Changing a minibinder against a DinB-like domain-containing protein

The target is a DinB-like domain-containing protein: MDALDILRDLASRPRAAADALREHLNPVSLNARPGGHDNSVAWLLWHTGREIDVQLADLTRDEQLWTSHGYADRFALGPLGDTVGYGHTPDEARRIVIEDGRGLLEYVDAALAAIDAHLAMVTVEDLEDVIDEQWDPPITRGARLVSILDDAIQHLAQAAYALGMPLGD

The starting binder: RKYRFAPFLATIASQFGADDDQIDRAVRRYLDVLSALGDDDLTADEAREDIRAVRRYFDRLARGSR

Backbone model:
């Protein structure tokens, strides 16, 4: 078992978490803000897809799925939707309103599938490539992939909790 | 100085909003993570700069590659 095997296992976990949400999403549950948070389930899923997509597009030098696969137009969130959601004011977070839960899960699934495709194309040695030197320590491809997947897992768990789903045990 | 990128920086930056109280909370959370990792070198002002830097980083990525 090498580092790519570990990353493929890690990448399988947010995919399973997203799949588990499918039966619980509807226009009401998607845009509810349970627990007093300004970030809805829709915001959490949108952010999850966005953070995977923008960071992977940077690694591969490809166009973001958001644009190339029509998600920007499909969700019609305007310029606010084209961001990733870092530092949203409460008003900005509340403007992320999506009724198309199936489409939103399709976007998250597509972003995660693109991660799987990237992992199939790189070697263990490629994980050591420095992809950003402005940070201390410099960010490697492997470290970026861990960060992307960790963020996805955390936000998908928040979505499940907000929906009142069993968290396991 | 180069910006510090410790585990959870991106996640912390996404969990807290842009107003001063939220930024202060993000700074405290990030310093707690660094301290748990044995890194006590950053000041609160430096940690604030790191949080702002990752936000600018994601704004740049969202606008596309170039």
């Amino acid at each position: 078992m090498d580092a790519l095997d570990i990353l493929r296992d890690l990448a399988s976990r947010p995919r399973a978490a997203a799949d588990a949400l499918r039966e619980h999403l509807n226009p009401v549950s998607l845009n509810a803000r349970p627990g007093g948070h300004d970030n809805s389930v829709a915001w959490l899923l949108w952010h999850t897809g966005r953070e995977i997509d923008v960071q992977l597009a940077d690694l591969t030098r490809d166009e973001q799925l958001w644009t190339s696969h029509g998600y920007a137009d499909r969700f019609a969130l305007g310029p606010l939707g084209d961001t990733v959601g870092y530092g949203h004011t409460p008003d900005e977070a509340r403007r992320i309103v999506i009724e198309d839960g199936r489409g939103l899960l399709e976007y998250v699934d597509a972003a995660l599938a693109a991660i799987d495709a990237h992992l199939a194309m790189v070697t263990v040695e490629d994980l050591e490539d420095v992809i950003d030197e402005q940070w201390d320590p410099p960010i490697t491809r492997g470290a970026r992939l861990v960060s992307i997947l960790d963020d996805a897992i955390q936000h998908l768990a928040q979505a499940a909790y907000a929906l009142g789903m069993p968290l396991g045990d | 100085r180069k910006y510090r990128f410790a585990p959870f920086l991106a996640t912390i930056a996404s969990q807290f909003g842009a107003d001063d109280d939220q930024i202060d909370r993000a700074v405290r959370r990030y310093l707690d993570v660094l301290s748990a990792l044995g890194d006590d070198d950053l000041t609160a002002d430096e940690a604030r700069e790191d949080i702002r830097a990752v936000r600018r980083y994601f704004d740049r990525l969202a606008r596309g590659s170039r």

Every structure and outcome here comes from computational prediction, and no binding has been measured.

What does F16S do to the starting binder, whose loop residue Phe16 only grazes the target's Gly87?

Prediction: The mutant ranks worse, so the start remains the running best. It cannot be placed reliably on the target, and contacts therefore offer no explanation.

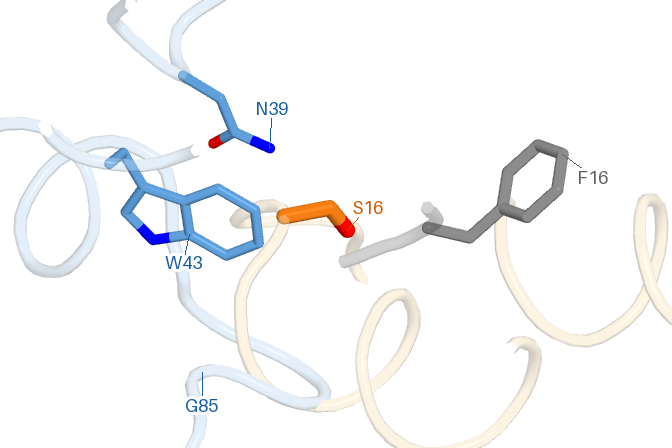
F16S, overlaid on the earlier pose near the target's Asn39, Trp43 and Gly85, with the old side chain gray, the new one orange and target residues blue. Here and below, any dashes link polar atoms that lie close in one sampled model; the text counts only contacts that most of the models share.

Asp50, in binder helix 3, has no lasting contact with the target. How does D50G fare?

Prediction: The ranking is about the same, and Asp50 stays. Glycine does not engage the target either.

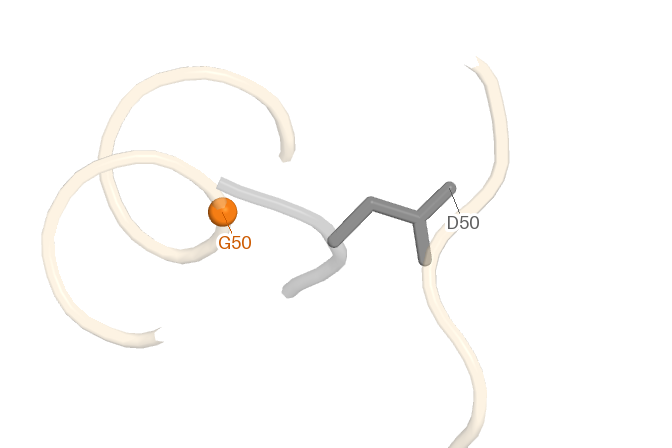
D50G, with no target residue near enough to draw.

The binder's loop residue Tyr3 rests on the target's Trp135 and makes backbone hydrogen bonds with Gln134 and Asp136. What follows from Y3P?

Prediction: Predicted binding is far stronger, and this becomes the running best. Pro3 keeps the Trp135 and Asp136 contacts, while binder residues Lys2, Ala10 and Thr11 gain contacts with the target's Glu133, Tyr86 and Gln154, respectively. Some backbone bonds go, but proline's rigid ring may hold the loop in a shape that fits.

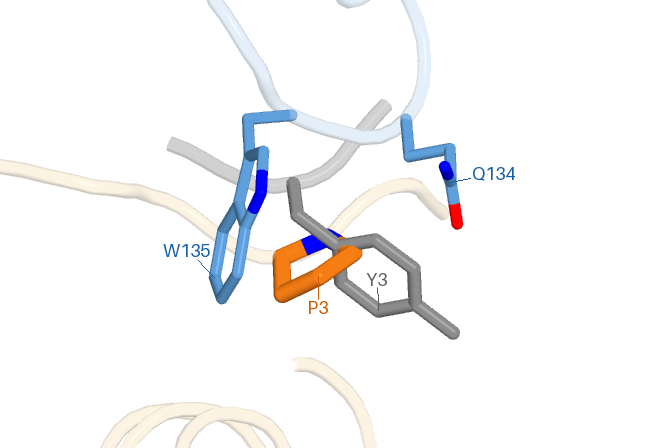
Y3P beside the target's Gln134 and Trp135.

In binder helix 1, Phe8 brushes the target's Gln154 and Thr11 hydrogen-bonds to it. In helix 3, Phe58 lies against the target's Gln55, Val84 and Tyr86. What if F8H, T11H and F58L come together?

Prediction: This mutant comes out behind. The histidines hydrogen-bond to the target's Asp150, Asp151 and Gln154, but Leu58 loses Val84. The polar gains may not repay the reduced packing, though no change is tested alone.

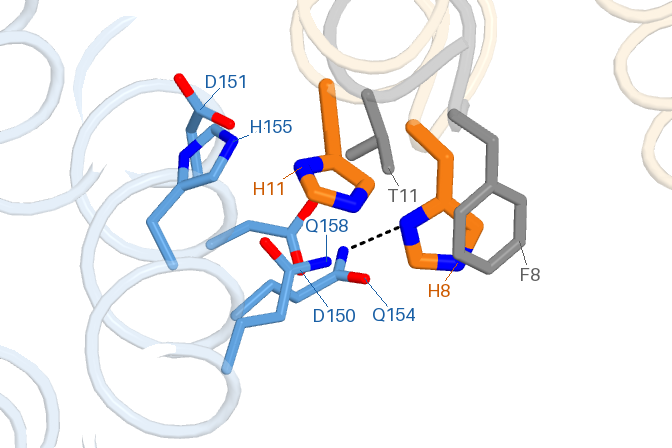
T11H and F8H near the target's Asp150, Asp151, Gln154 and His155.

Along binder helix 3, Ala53 skims the target's Trp135, Leu61 covers its Val54, Gln55 and Asp58, and Ala62 meets its Val54 and Gln64. What is the effect of A53E, L61E and A62T?

Prediction: The predicted effect is strongly negative. Glu53 and Thr62 both find packing partners, but Glu61 trades leucine's packing for a negative charge beside the target's Asp58. Repulsion there is a plausible contributor.

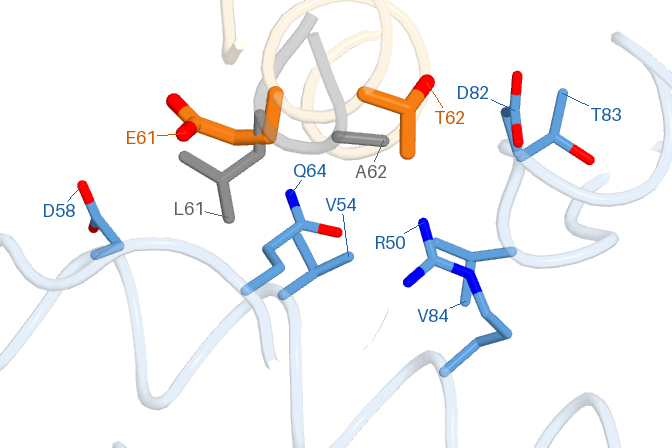
A62T and L61E near the target's Val54, Asp58, Asp82 and Thr83.

The binder's Lys2 bonds to the backbone of the target's Glu133 and leans on Gln134 and Trp135, while its loop residue Gly17 just reaches the target's Gly87 and His88. How do K2Y and G17T perform with F58I, at the position facing the target's Val84?

Prediction: Predicted affinity is lower. Thr17 adds packing and Ile58 keeps phenylalanine's partners, but the Glu133 bond disappears, as does a salt bridge from binder Arg55 to target Glu92. These losses may outweigh the gains.

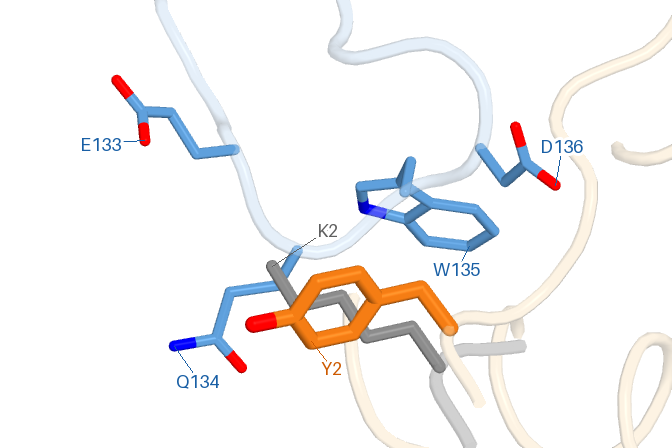
K2Y beside the target's Glu133, Gln134 and Trp135.

Binder Ala10, in helix 1, touches the target's Tyr86. Binder Arg55, in helix 3, meets the target's Tyr86, Gly87 and Glu92, and Ser65 in the tail has no steady partner. Where do A10P, R55W and S65E leave the design?

Prediction: It comes out ahead, and all three changes join the running best. Pro10 makes a backbone hydrogen bond to Tyr86, Trp55 lies over Tyr86 and Gly87 without the Glu92 salt bridge, and Glu65 grazes the target's Asp58. Binder Tyr57 also gains a bond to target Gln55. The fit may improve as a whole, since no single change can be credited.

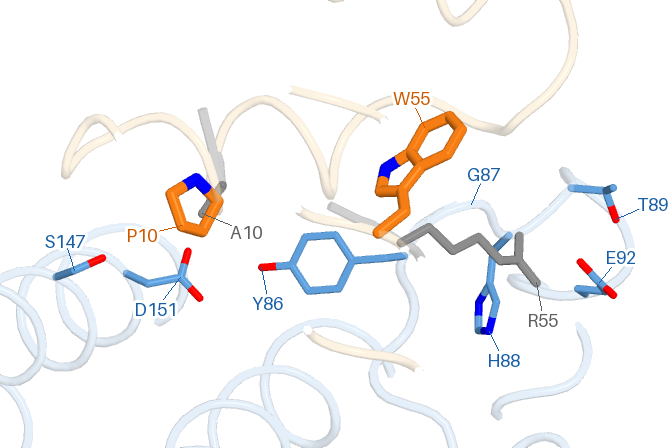
R55W and A10P near the target's Tyr86, Gly87 and Glu92.

Ala13 in binder helix 1 sits on the target's Tyr86, as does Phe58. Tyr57 in helix 3 hydrogen-bonds to the target's Gln55 and Arg144 and presses against Trp135. What comes of A13M, Y57N and F58L?

Prediction: Predicted binding is far weaker. Met13 and Asn57 hardly reach the target, and Leu58 retains only Gln55 and Tyr86. Shrinking neighboring aromatic residues probably hollows out the interface.

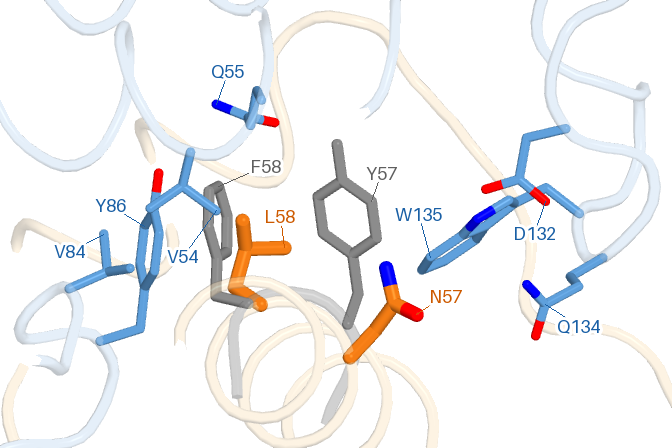
F58L and Y57N near the target's Gln55, Val84, Tyr86 and Trp135.

Binder Thr11 now bonds to target Asp151, and Ala13 touches target Tyr86. The binder's last residue, Arg66, forms a salt bridge with the target's Asp58 but lies near its like-charged Arg61. How do T11Q, A13W and R66W compare?

Prediction: Together they rank worse. Trp66 settles against the target's Ala57, Asp58 and Arg61, but Gln11 loses the Asp151 bond and Trp13 has no stable contact. Larger side chains may fit poorly on this face of helix 1.

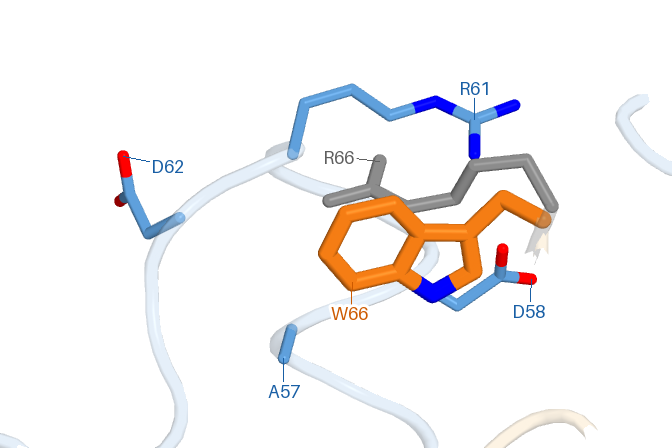
R66W beside the target's Ala57, Asp58 and Arg61.

The binder's loop residue Pro7 lightly touches the target's Ser147 and Asp150, and Arg60 in helix 3 brushes the target's Gln134. What happens when P7K and R60T accompany T11R, which replaces the partner of target Asp151?

Prediction: The predicted effect is negative. Despite the acidic target residues nearby, neither Lys7 nor Arg11 forms a salt bridge. Arg11 bonds to the target's Gln154 instead, and Thr60 has no regular partner. Opposite charge alone seems insufficient here.

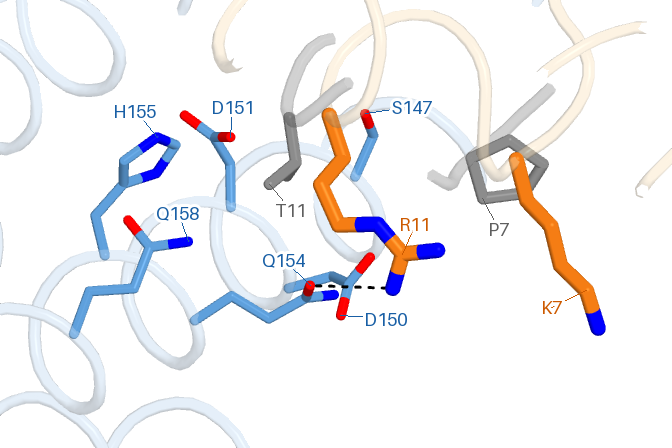
T11R and P7K near the target's Asp150, Asp151 and Gln154.

Binder Phe58 now spans the target's Glu51, Val54, Gln55, Val84 and Tyr86. What does F58V do alone?

Prediction: The mutant comes out behind. Valine reaches only Val84 and Tyr86, suggesting that this site needs a broad side chain as well as a hydrophobic one.

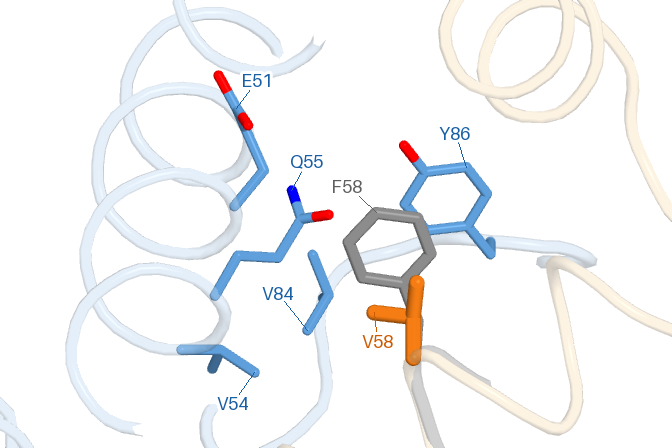
F58V among the target's Glu51, Val54, Gln55, Val84 and Tyr86.

The binder's loop residue Ala18 rests on target Gly87, and Leu61 covers the target's Val54, Gln55 and Asp58, overlapping the patch under Phe58. What about A18R, F58Y and L61T?

Prediction: Predicted affinity is essentially unchanged, and the running best stands. Arg18 forms a salt bridge with target Glu92 and Tyr58 bonds to Gln55, while Tyr58 and Thr61 each give up some packing. Gains and losses may cancel.

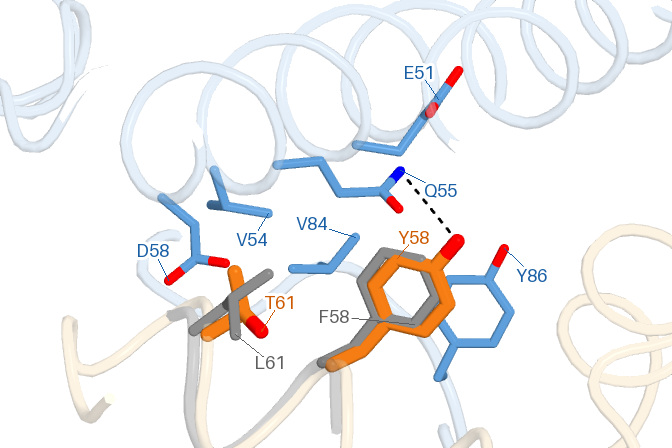
F58Y and L61T near the target's Val54, Gln55, Asp58 and Tyr86.

Asp45 in binder helix 3 makes no consistent target contact. How does D45E rank?

Prediction: It ranks about level and is not kept. Glutamate preserves the charge and likewise finds no partner.

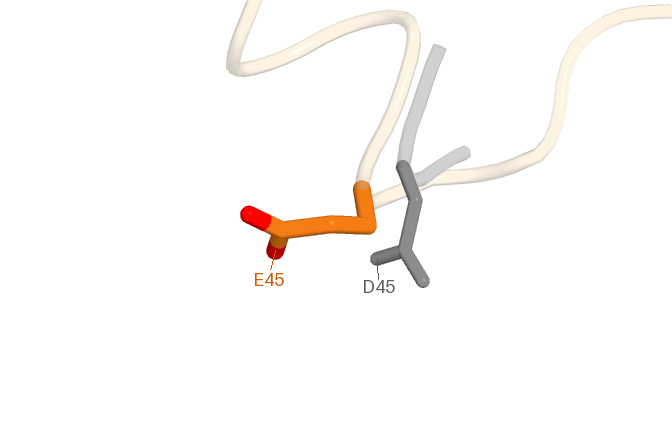
D45E, with no target residue close enough to show.

Binder Pro3 contacts the target's Trp135 and Asp136. In helix 1, Phe8 skims target Asp150, while Ser14 touches target Tyr86 and hydrogen-bonds to His155. What results from P3H, F8K and S14M?

Prediction: Predicted binding is weaker. His3 keeps proline's contacts, Lys8 bonds to target Gln154, and Met14 extends to the target's Trp43 and His47 but loses the His155 bond. That loss or a more flexible loop could be responsible.

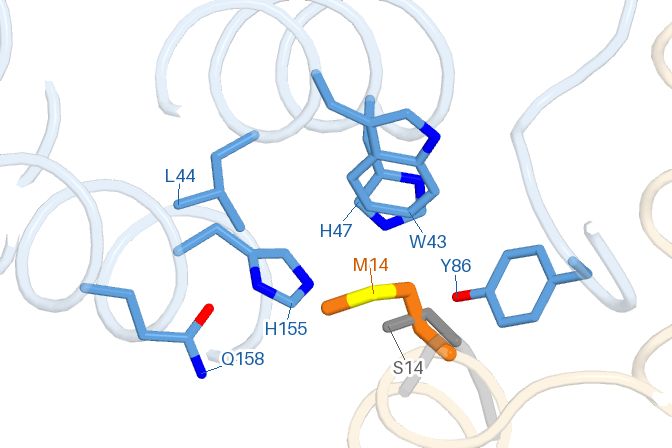
S14M among the target's Trp43, His47, Tyr86 and His155.

Binder Leu61 lies on the target's Val54, Gln55 and Asp58, with a backbone bond to Gln64. What does L61I do?

Prediction: The predicted effect is neutral, and leucine stays. Isoleucine keeps all those contacts, probably because it is similar in size and hydrophobicity.

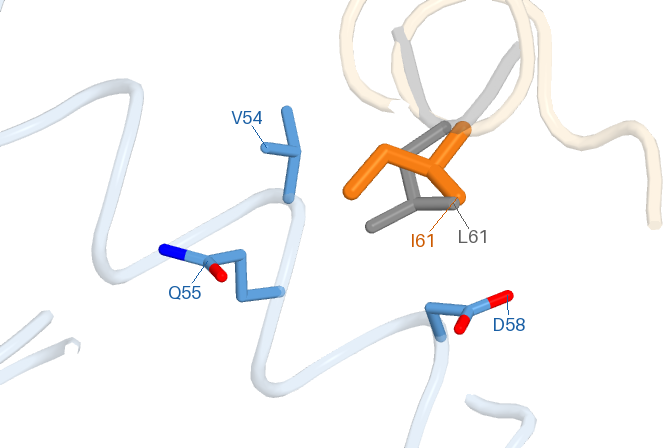
L61I beside the target's Val54, Gln55 and Asp58.

Binder Pro10 bonds through its backbone to target Tyr86, and Trp55 covers that residue and Gly87. What if P10A and W55R restore the starting residues alongside L61I?

Prediction: The ranking hardly moves, and the running best is retained. Ala10 keeps the backbone bond, Arg55 still touches Tyr86, and Ile61 matches leucine's contacts. Neither Pro10 nor Trp55 appears essential in this setting.

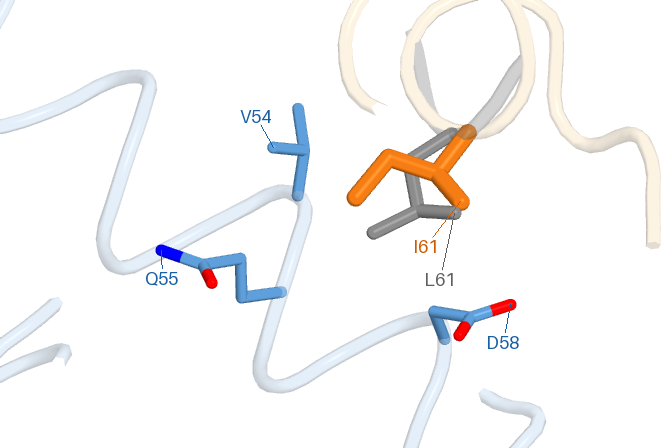
L61I in the combined mutant, near the target's Val54, Gln55 and Asp58.

The overall best carries Y3P, A10P, R55W and S65E, has a confidently predicted interface, and ranks far better than the start: RKPRFAPFLPTIASQFGADDDQIDRAVRRYLDVLSALGDDDLTADEAREDIRAVWRYFDRLARGER

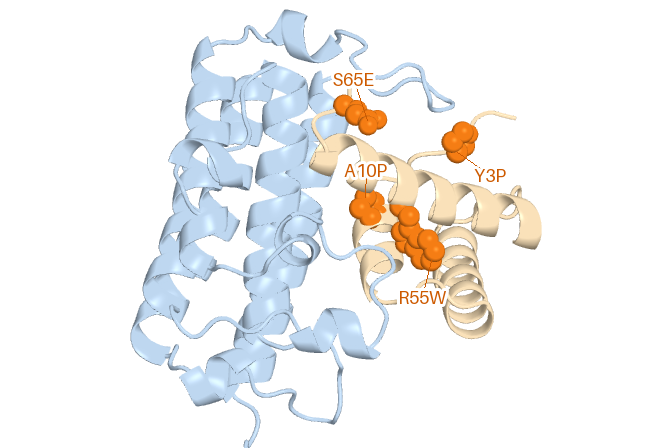
The final complex, with the target pale blue, the binder pale orange and side chains that differ from the start as orange spheres.

The predictions favor a binder that packs around the target's Trp135 and Tyr86. Proline at binder position 3, against Trp135, has the clearest support from a single change. In helix 3, they favor Tyr57, which combines packing with hydrogen bonds, a broad aromatic ring at 58, and leucine or isoleucine at 61. In helix 1, they favor small residues: Ala13 against target Tyr86, and Thr11 and Ser14 bonding to the target's Asp151 and His155. The evidence for positions 11, 13, 14 and 57 comes only from combined changes. Binder positions 10, 45, 50 and 55 appear more tolerant.

The predictions argue against smaller side chains at binder positions 57 and 58, serine at 16, bulk at 11, 13 and 14, and a negative charge at 61 beside the target's Asp58. Added hydrogen bonds or salt bridges do not reliably raise predicted affinity when existing packing is lost along the way.